Interviewer: How can a small helical binder cover a site that mixes aromatic and aliphatic side chains with polar groups needing hydrogen bonds? The target is a 3'-5' exoribonuclease from Bacteria candidate phyla, possibly one domain of it.

Target: MTFKPFTDNIIFYDTEFSSLDPYKGEIISIGAVKMNGEEFYCELEFDGEYSDWVKENLLYTLTAPKVSRAEAQELLLEFVGPNKPYMLAYVNQFDTIYTHKLFGGREVDRSPFYWLPLDFASVLVGLGYNPEVFKADDYTKLAKELGVPIKTGHTHNALDDAKFLREIYLALITKR

Starting minibinder: MASNLTPEERRRTESLFGFHAQLNAELVKLIQQIQADDDDDDDEKARRKFEEFERRMKEEFQKLVAELNQ

The predicted pose of the binder on its target:
């Protein structure tokens, strides 16, 4: 059984954030790729506390000029457009909730995305893939199982991760 | 802008994580149901299953939003 898509109105989405502590964490970078391959990337100003893991493993990868959080909202709204695409992210809880915090804080429906996010990890579990694949920062095993060219090493660049997610998705829906 | 949340913002965040956990569990079930329909599968049957899933989750989401906006 292959996964059959119900729509092509999807944006492949990945974020990096300052902490897994949901009371302190906020988005610090956004990567997004449309179904047609159009790309978006920004790094956001943040003046709160970073977790130790973020300090050690993520911050050195964030080398682009930062935009304000308000500017990030405007840029992402412009990229996403008015058609309310589904946000598709791998293990999407933090991506979804932290994006919601970015756009509204108090208003759940200010996001440019359709209200229903899609968790690609859940799709993969439903298709019978091993949960360990979903917890690894390295997607090499999943890429091998789907026949996607393996990129070397782990990346914490949200755009690179969103692009890889799109490649895995396309491999999944074209495999019969 | 600090990442510290008010008590109300903390409750909102916890409720959203709870909803998304429920949503993702239901998505797993949906994909398992679609997968179990064997390969004569037509896109229309899968679409109807997805629409029913969406309808059920929309009711839960609207309830959550109403509670959070009190």
């Amino acid at each position: 059984m292959t996964f059959k898509p119900f729509t092509d109105n999807i944006i492949f989405y990945d974020t990096e954030f300052s902490s897994l502590d949901p009371y302190k964490g906020e988005i610090i970078s956004i990567g997004a790729v449309k179904m047609n391959g159009e790309e978006f990337y920004c790094e956001l100003e943040f003046d709160g506390e970073y977790s130790d893991w973020v300090k050690e493993n993520l911050l050195y990868t964030l080398t682009a000029p930062k935009v304000s959080r308000a500017e990030a909202q405007e840029l992402l709204l412009e990229f996403v457009g008015p058609n309310k695409p589904y946000m598709l992210a791998y293990v999407n809880q933090f991506d979804t909730i932290y994006t919601h915090k970015l756009f509204g804080g108090r208003e759940v429906d200010r996001s440019p995305f359709y209200w229903l996010p899609l968790d690609f990890a859940s799709v993969l579990v439903g298709l019978g893939y091993n949960p360990e694949v979903f917890k690894a920062d390295d997607y090499t095993k999943l890429a091998k199982e789907l026949g996607v060219p393996i990129k070397t090493g782990h990346t914490h660049n949200a755009l690179d991760d969103a692009k890889f997610l799109r490649e895995i998705y396309l491999a999944l829906i074209t495999k019969r | 802008m600090a990442s510290n949340l008010t008590p109300e913002e903390r409750r909102r965040t916890e409720s959203l994580f709870g909803f998304h956990a429920q949503l993702n569990a239901e998505l797993v079930k949906l994909i398992q149901q679609i997968q179990a329909d064997d390969d004569d599968d037509d896109d229309e049957k899968a679409r109807r299953k997805f629409e029913e899933f969406e309808r059920r989750m929309k009711e839960e989401f609207q309830k959550l939003v109403a509670e959070l906006n009190q």

Designer: It has to bury the greasy surface without stranding the polar groups. Every structure and change in binding here is computed rather than measured.

Interviewer: What about F to L at position 17, R to L at 47, F to L at 50 and E to L at 54?

Designer: That variant is predicted to bind far worse, with no reliable placement. Originally, binder F17 meets target P22, Q93, F94 and I97, F50 meets target F6 and Y86, and E54 hydrogen-bonds to target Y114; R47 has no steady partner. Leucine probably cannot replace the rings or the bond, though no mutation is isolated.

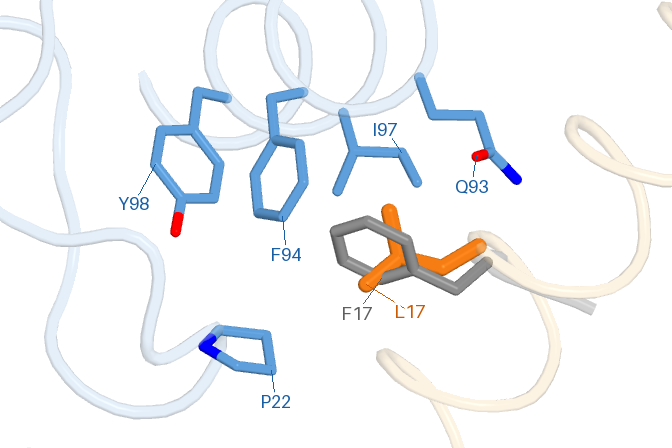
F to L at position 17, overlaid on the earlier pose, with the old side chain gray, the new orange and target P22, Q93, F94 and I97 blue. Each close-up shows one of several predicted models, with close polar atoms joined by dashes; only those that persist from model to model count as bonds in the text.

Interviewer: Q to N at position 32, with D to L at 41?

Designer: A large predicted loss, leaving the pose uncertain. Binder Q32 rests on target G126, while loop residue D41 grazes target K4. Shorter reach or a greasier loop could be responsible.

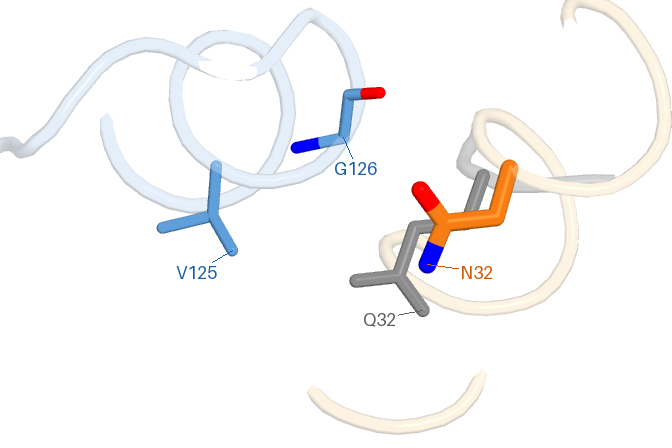
Q to N at position 32, with target V125 and G126.

Interviewer: R to Q at position 10?

Designer: Predicted binding is about the same. Both lie against target Y23, suggesting the charge is dispensable.

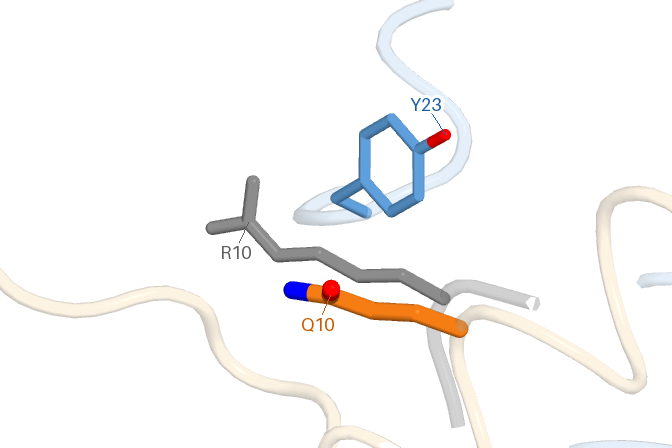
R to Q at position 10, with target Y23.

Interviewer: E to I at position 14, L to K at 27, Q to Y at 35 and F to R at 61?

Designer: This is expected to be a much weaker binder, with no dependable pose. The original residues respectively meet target Y23; S122; M1 and L127; and V108 and W115. Burying charges at 27 and 61 may be costly, but the effects are inseparable.

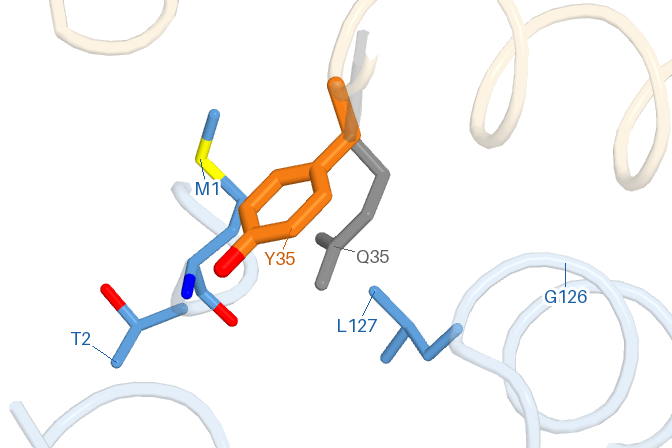
Q to Y at position 35, overlaid on the earlier pose, with target M1 and L127.

Interviewer: E to L at positions 14 and 54, K to G at 58 and L to A at 68?

Designer: A poorer predicted binder, of uncertain placement. The leucines cannot keep the glutamates' hydrogen bonds to target Y23 and Y114. Glycine removes a side chain lying on target W115 and may loosen the second helix. Binder L68 has no steady contact to lose.

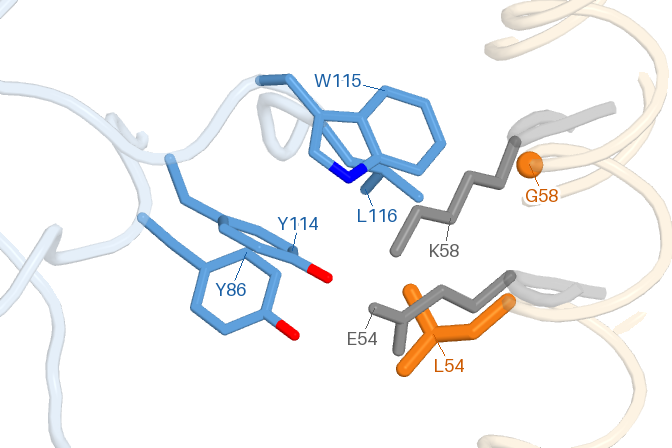
E to L at position 54 and K to G at 58, with target Y114 and W115.

Interviewer: L to F at position 5, with T to I at 13?

Designer: The pair is expected to reduce affinity. Binder L5 and T13 touch target Y23 and P22 respectively. Added bulk might fit badly, but there is no trustworthy pose to check.

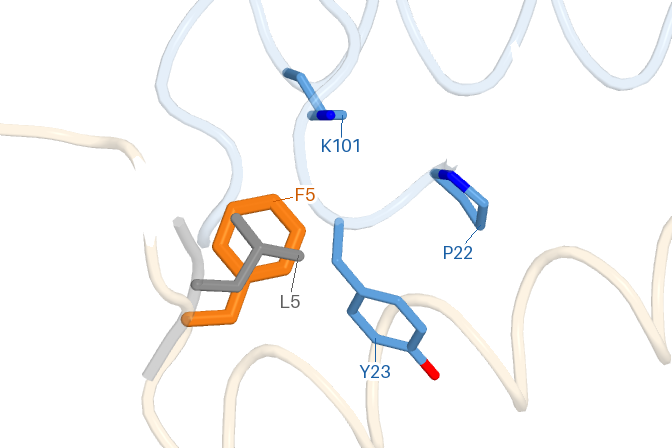
L to F at position 5, with target P22 and Y23.

Interviewer: V to A at position 28?

Designer: Expected affinity hardly changes. Alanine still reaches target S122 and V125, so valine's branches seem unnecessary.

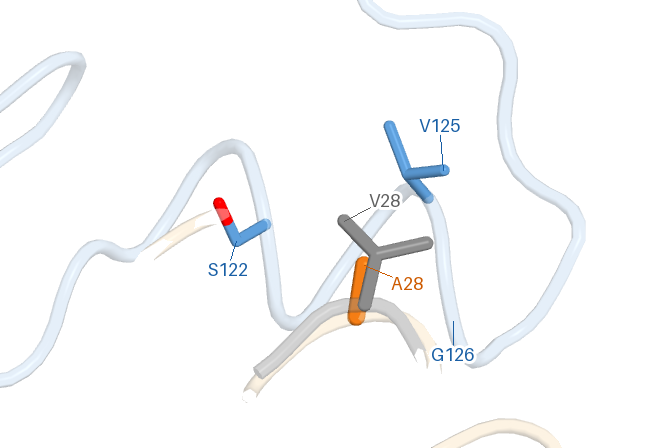
V to A at position 28, with target S122 and V125.

Interviewer: L to S at position 27?

Designer: It is predicted to bind far worse, without a settled pose. Leucine sits on the first helix against target S122, and small, polar serine probably removes needed hydrophobic bulk.

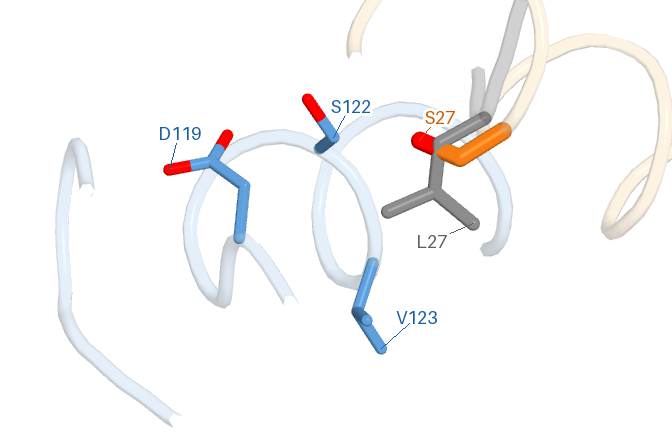
L to S at position 27, with target S122 and V123.

Interviewer: N to L at position 69?

Designer: A predicted loss, with placement unclear. The asparagine, near the binder's end, only brushes target R106, so contacts don't explain it.

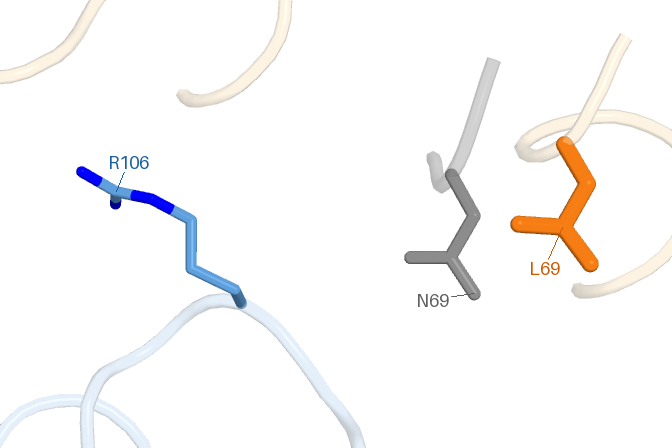
N to L at position 69, with target R106.

Interviewer: Q to E at position 35?

Designer: Predicted binding holds level. Similarly shaped glutamate still meets target M1 and L127, although binder R12 stops packing against target R106.

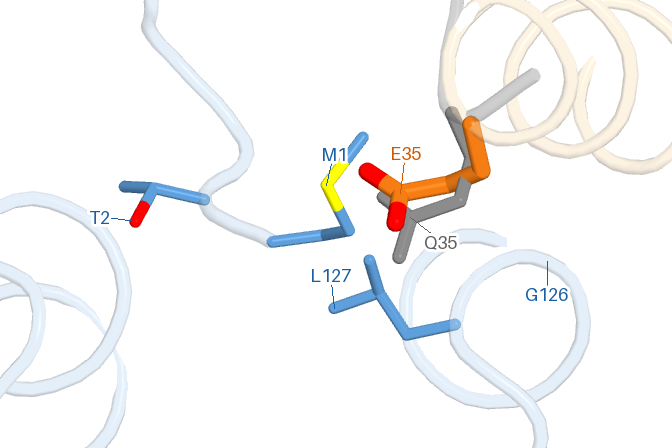
Q to E at position 35, with target M1 and L127.

Interviewer: E to A at position 9?

Designer: This is expected to be a weaker binder, its pose unresolved. The glutamate scarcely reaches target R106, so lost charge attraction is only a guess.

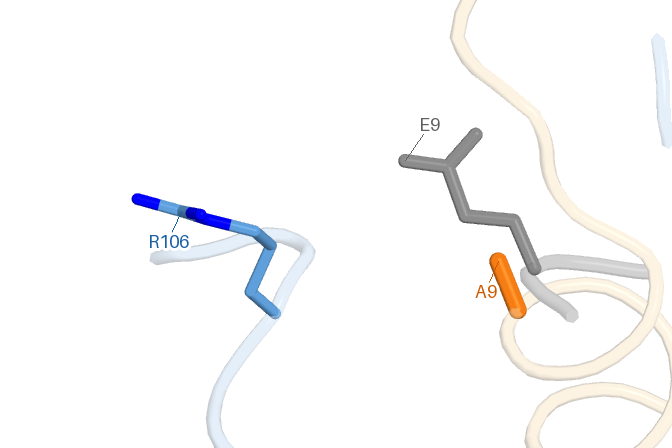
E to A at position 9, with target R106.

Interviewer: D to E at position 39?

Designer: No real change in binding is predicted. Neither loop residue steadily touches the target, though binder L16 gains contact with target V108.

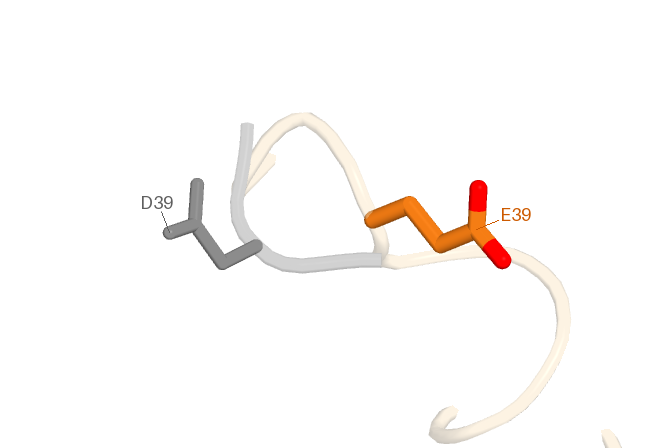
D to E at position 39, with no target residue close enough to draw.

Interviewer: L to E at position 5?

Designer: A predicted gain, and this variant replaces the start as the working design. Either residue lies against target Y23, while binder T13 loses target P22. A charged side chain may suit this loop, but the contacts give no clear reason.

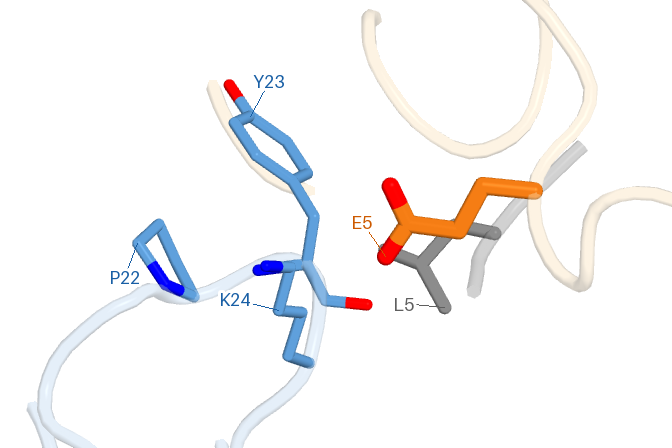
L to E at position 5, with target P22, Y23 and K24.

Interviewer: L to A at position 23, with I to L at 31?

Designer: Together they are expected to reduce affinity sharply. Binder L23 covers target L116 and P117, whereas alanine merely skims L116. Position 31 keeps target F3 and G126 but trades L127 for V123. Binder L27 also loses target S122, and E54 loses target L116, suggesting widely loosened packing.

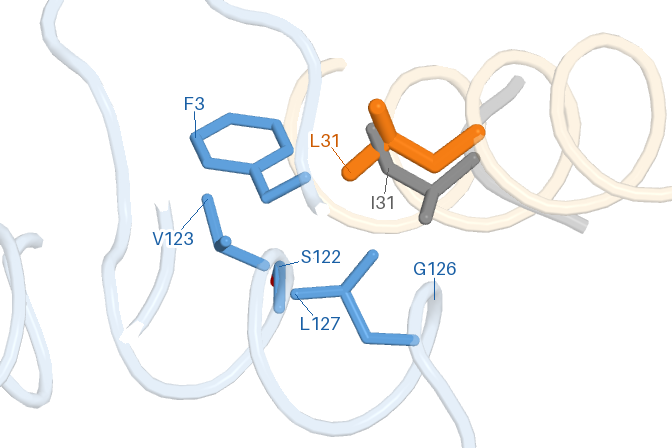
I to L at position 31, with target F3, V123, G126 and L127.

Interviewer: R to K at position 47, with F to Y at 61?

Designer: This is predicted to bind better, so both join the working design. Position 47 grazes target F6 either way, and tyrosine keeps the ring against target V108 and W115. These unchanged contacts don't reveal which mutation helps.

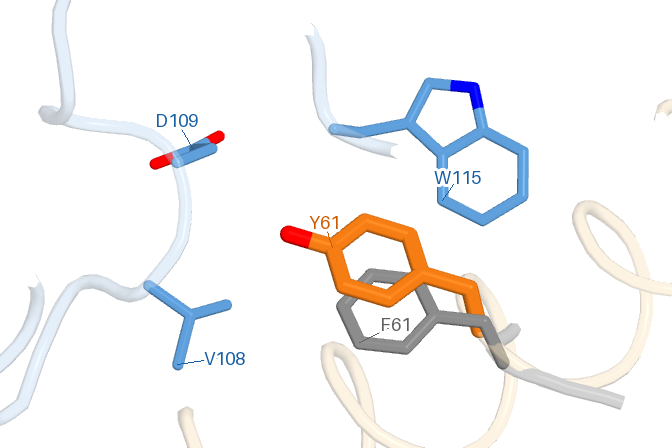
F to Y at position 61, with target V108, D109 and W115.

Interviewer: A to V at position 21, L to F at 27, V to A at 28 and E to D at 54?

Designer: The variant is expected to be a stronger binder and becomes the working design. Binder V21 sits more fully against target Q93, F27 reaches beyond target S122 to F6, L118 and V123, and A28 keeps valine's partners. Binder D54 still hydrogen-bonds to target Y114, exchanging a bond to Y86 for one to W115. Target Q93 gains a bond to binder N24 and loses one to F17's backbone, while binder H20 leaves target I97. The larger ring plausibly fills a hydrophobic hollow, but no single mutation can claim the gain.

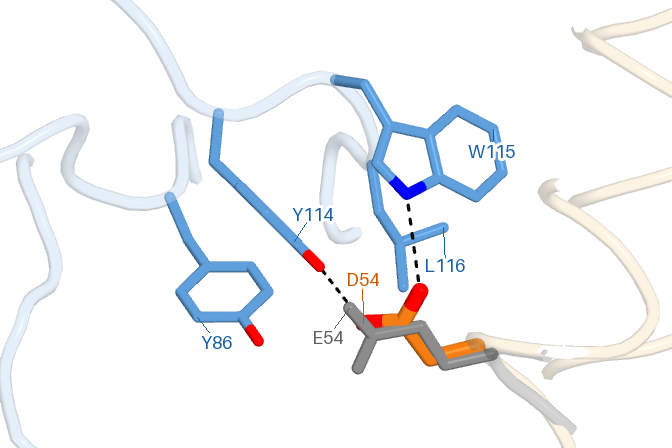
E to D at position 54, with target Y86, Y114 and W115.

Interviewer: Q to R at position 35, with K to L at 58?

Designer: Predicted affinity is much the same, so neither is kept. Arginine retains target L127, adding a hydrogen bond to its backbone and contact with target M1. Leucine, like lysine, lies on target W115.

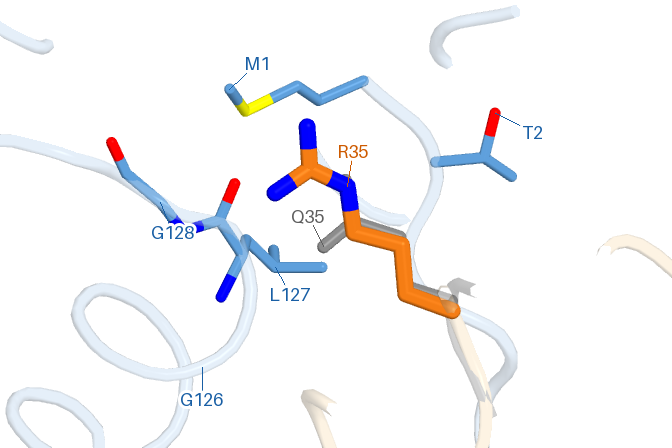
Q to R at position 35, with target M1 and L127.

Interviewer: D to A at position 43, with A to R at 46?

Designer: An equivalent predicted binder, so the working design stands. Position 43 loses its faint touch on target K4. Position 46 keeps that contact but brings a like charge close, and binder F27 loses target S122, apparently without net cost.

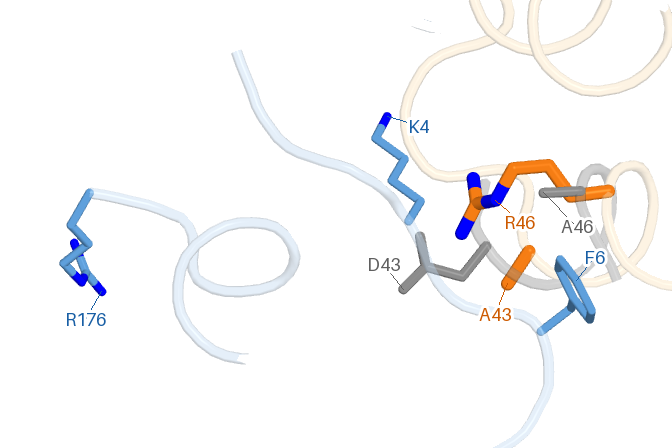
D to A at position 43 and A to R at 46, with target K4 and F6.

Interviewer: Which design comes out best overall?

Designer: The one carrying E5, V21, F27, A28, K47, D54 and Y61. It has a confidently modelled interface and is predicted to bind far better than the start: MASNETPEERRRTESLFGFHVQLNAEFAKLIQQIQADDDDDDDEKAKRKFEEFDRRMKEEYQKLVAELNQ

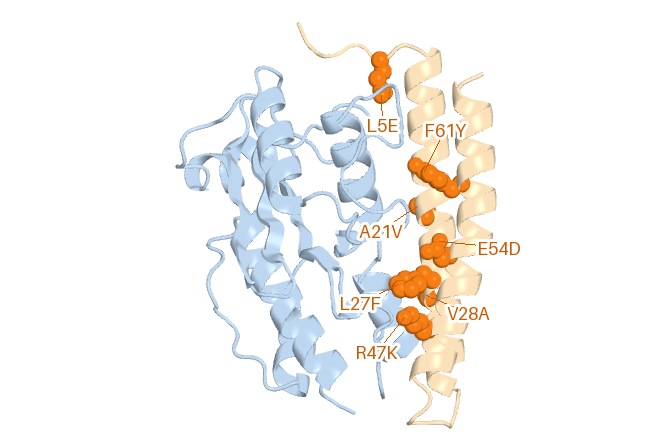
The final complex, with the target pale blue, the binder pale orange and changed side chains as orange spheres.

Interviewer: What does this target want from a binder?

Designer: The predictions favor a hydrophobic face on the first helix: F17 against target F94 and I97, L23 against target L116 and P117, a large nonpolar residue at 27, and I31 against target F3. On the second helix, they favor rings at 50 and 61, beside target Y86 and W115 respectively. Binder N24 and an acidic residue at 54 supply hydrogen bonds, and glutamate is preferred to leucine at 5. Positions 10, 28, 35 and 39 tolerate modest changes. The predictions discourage serine at 27, alanine at 9 and leucine at 69. Less certainly, since those mutations come in groups, they discourage shrinking or charging the hydrophobic face.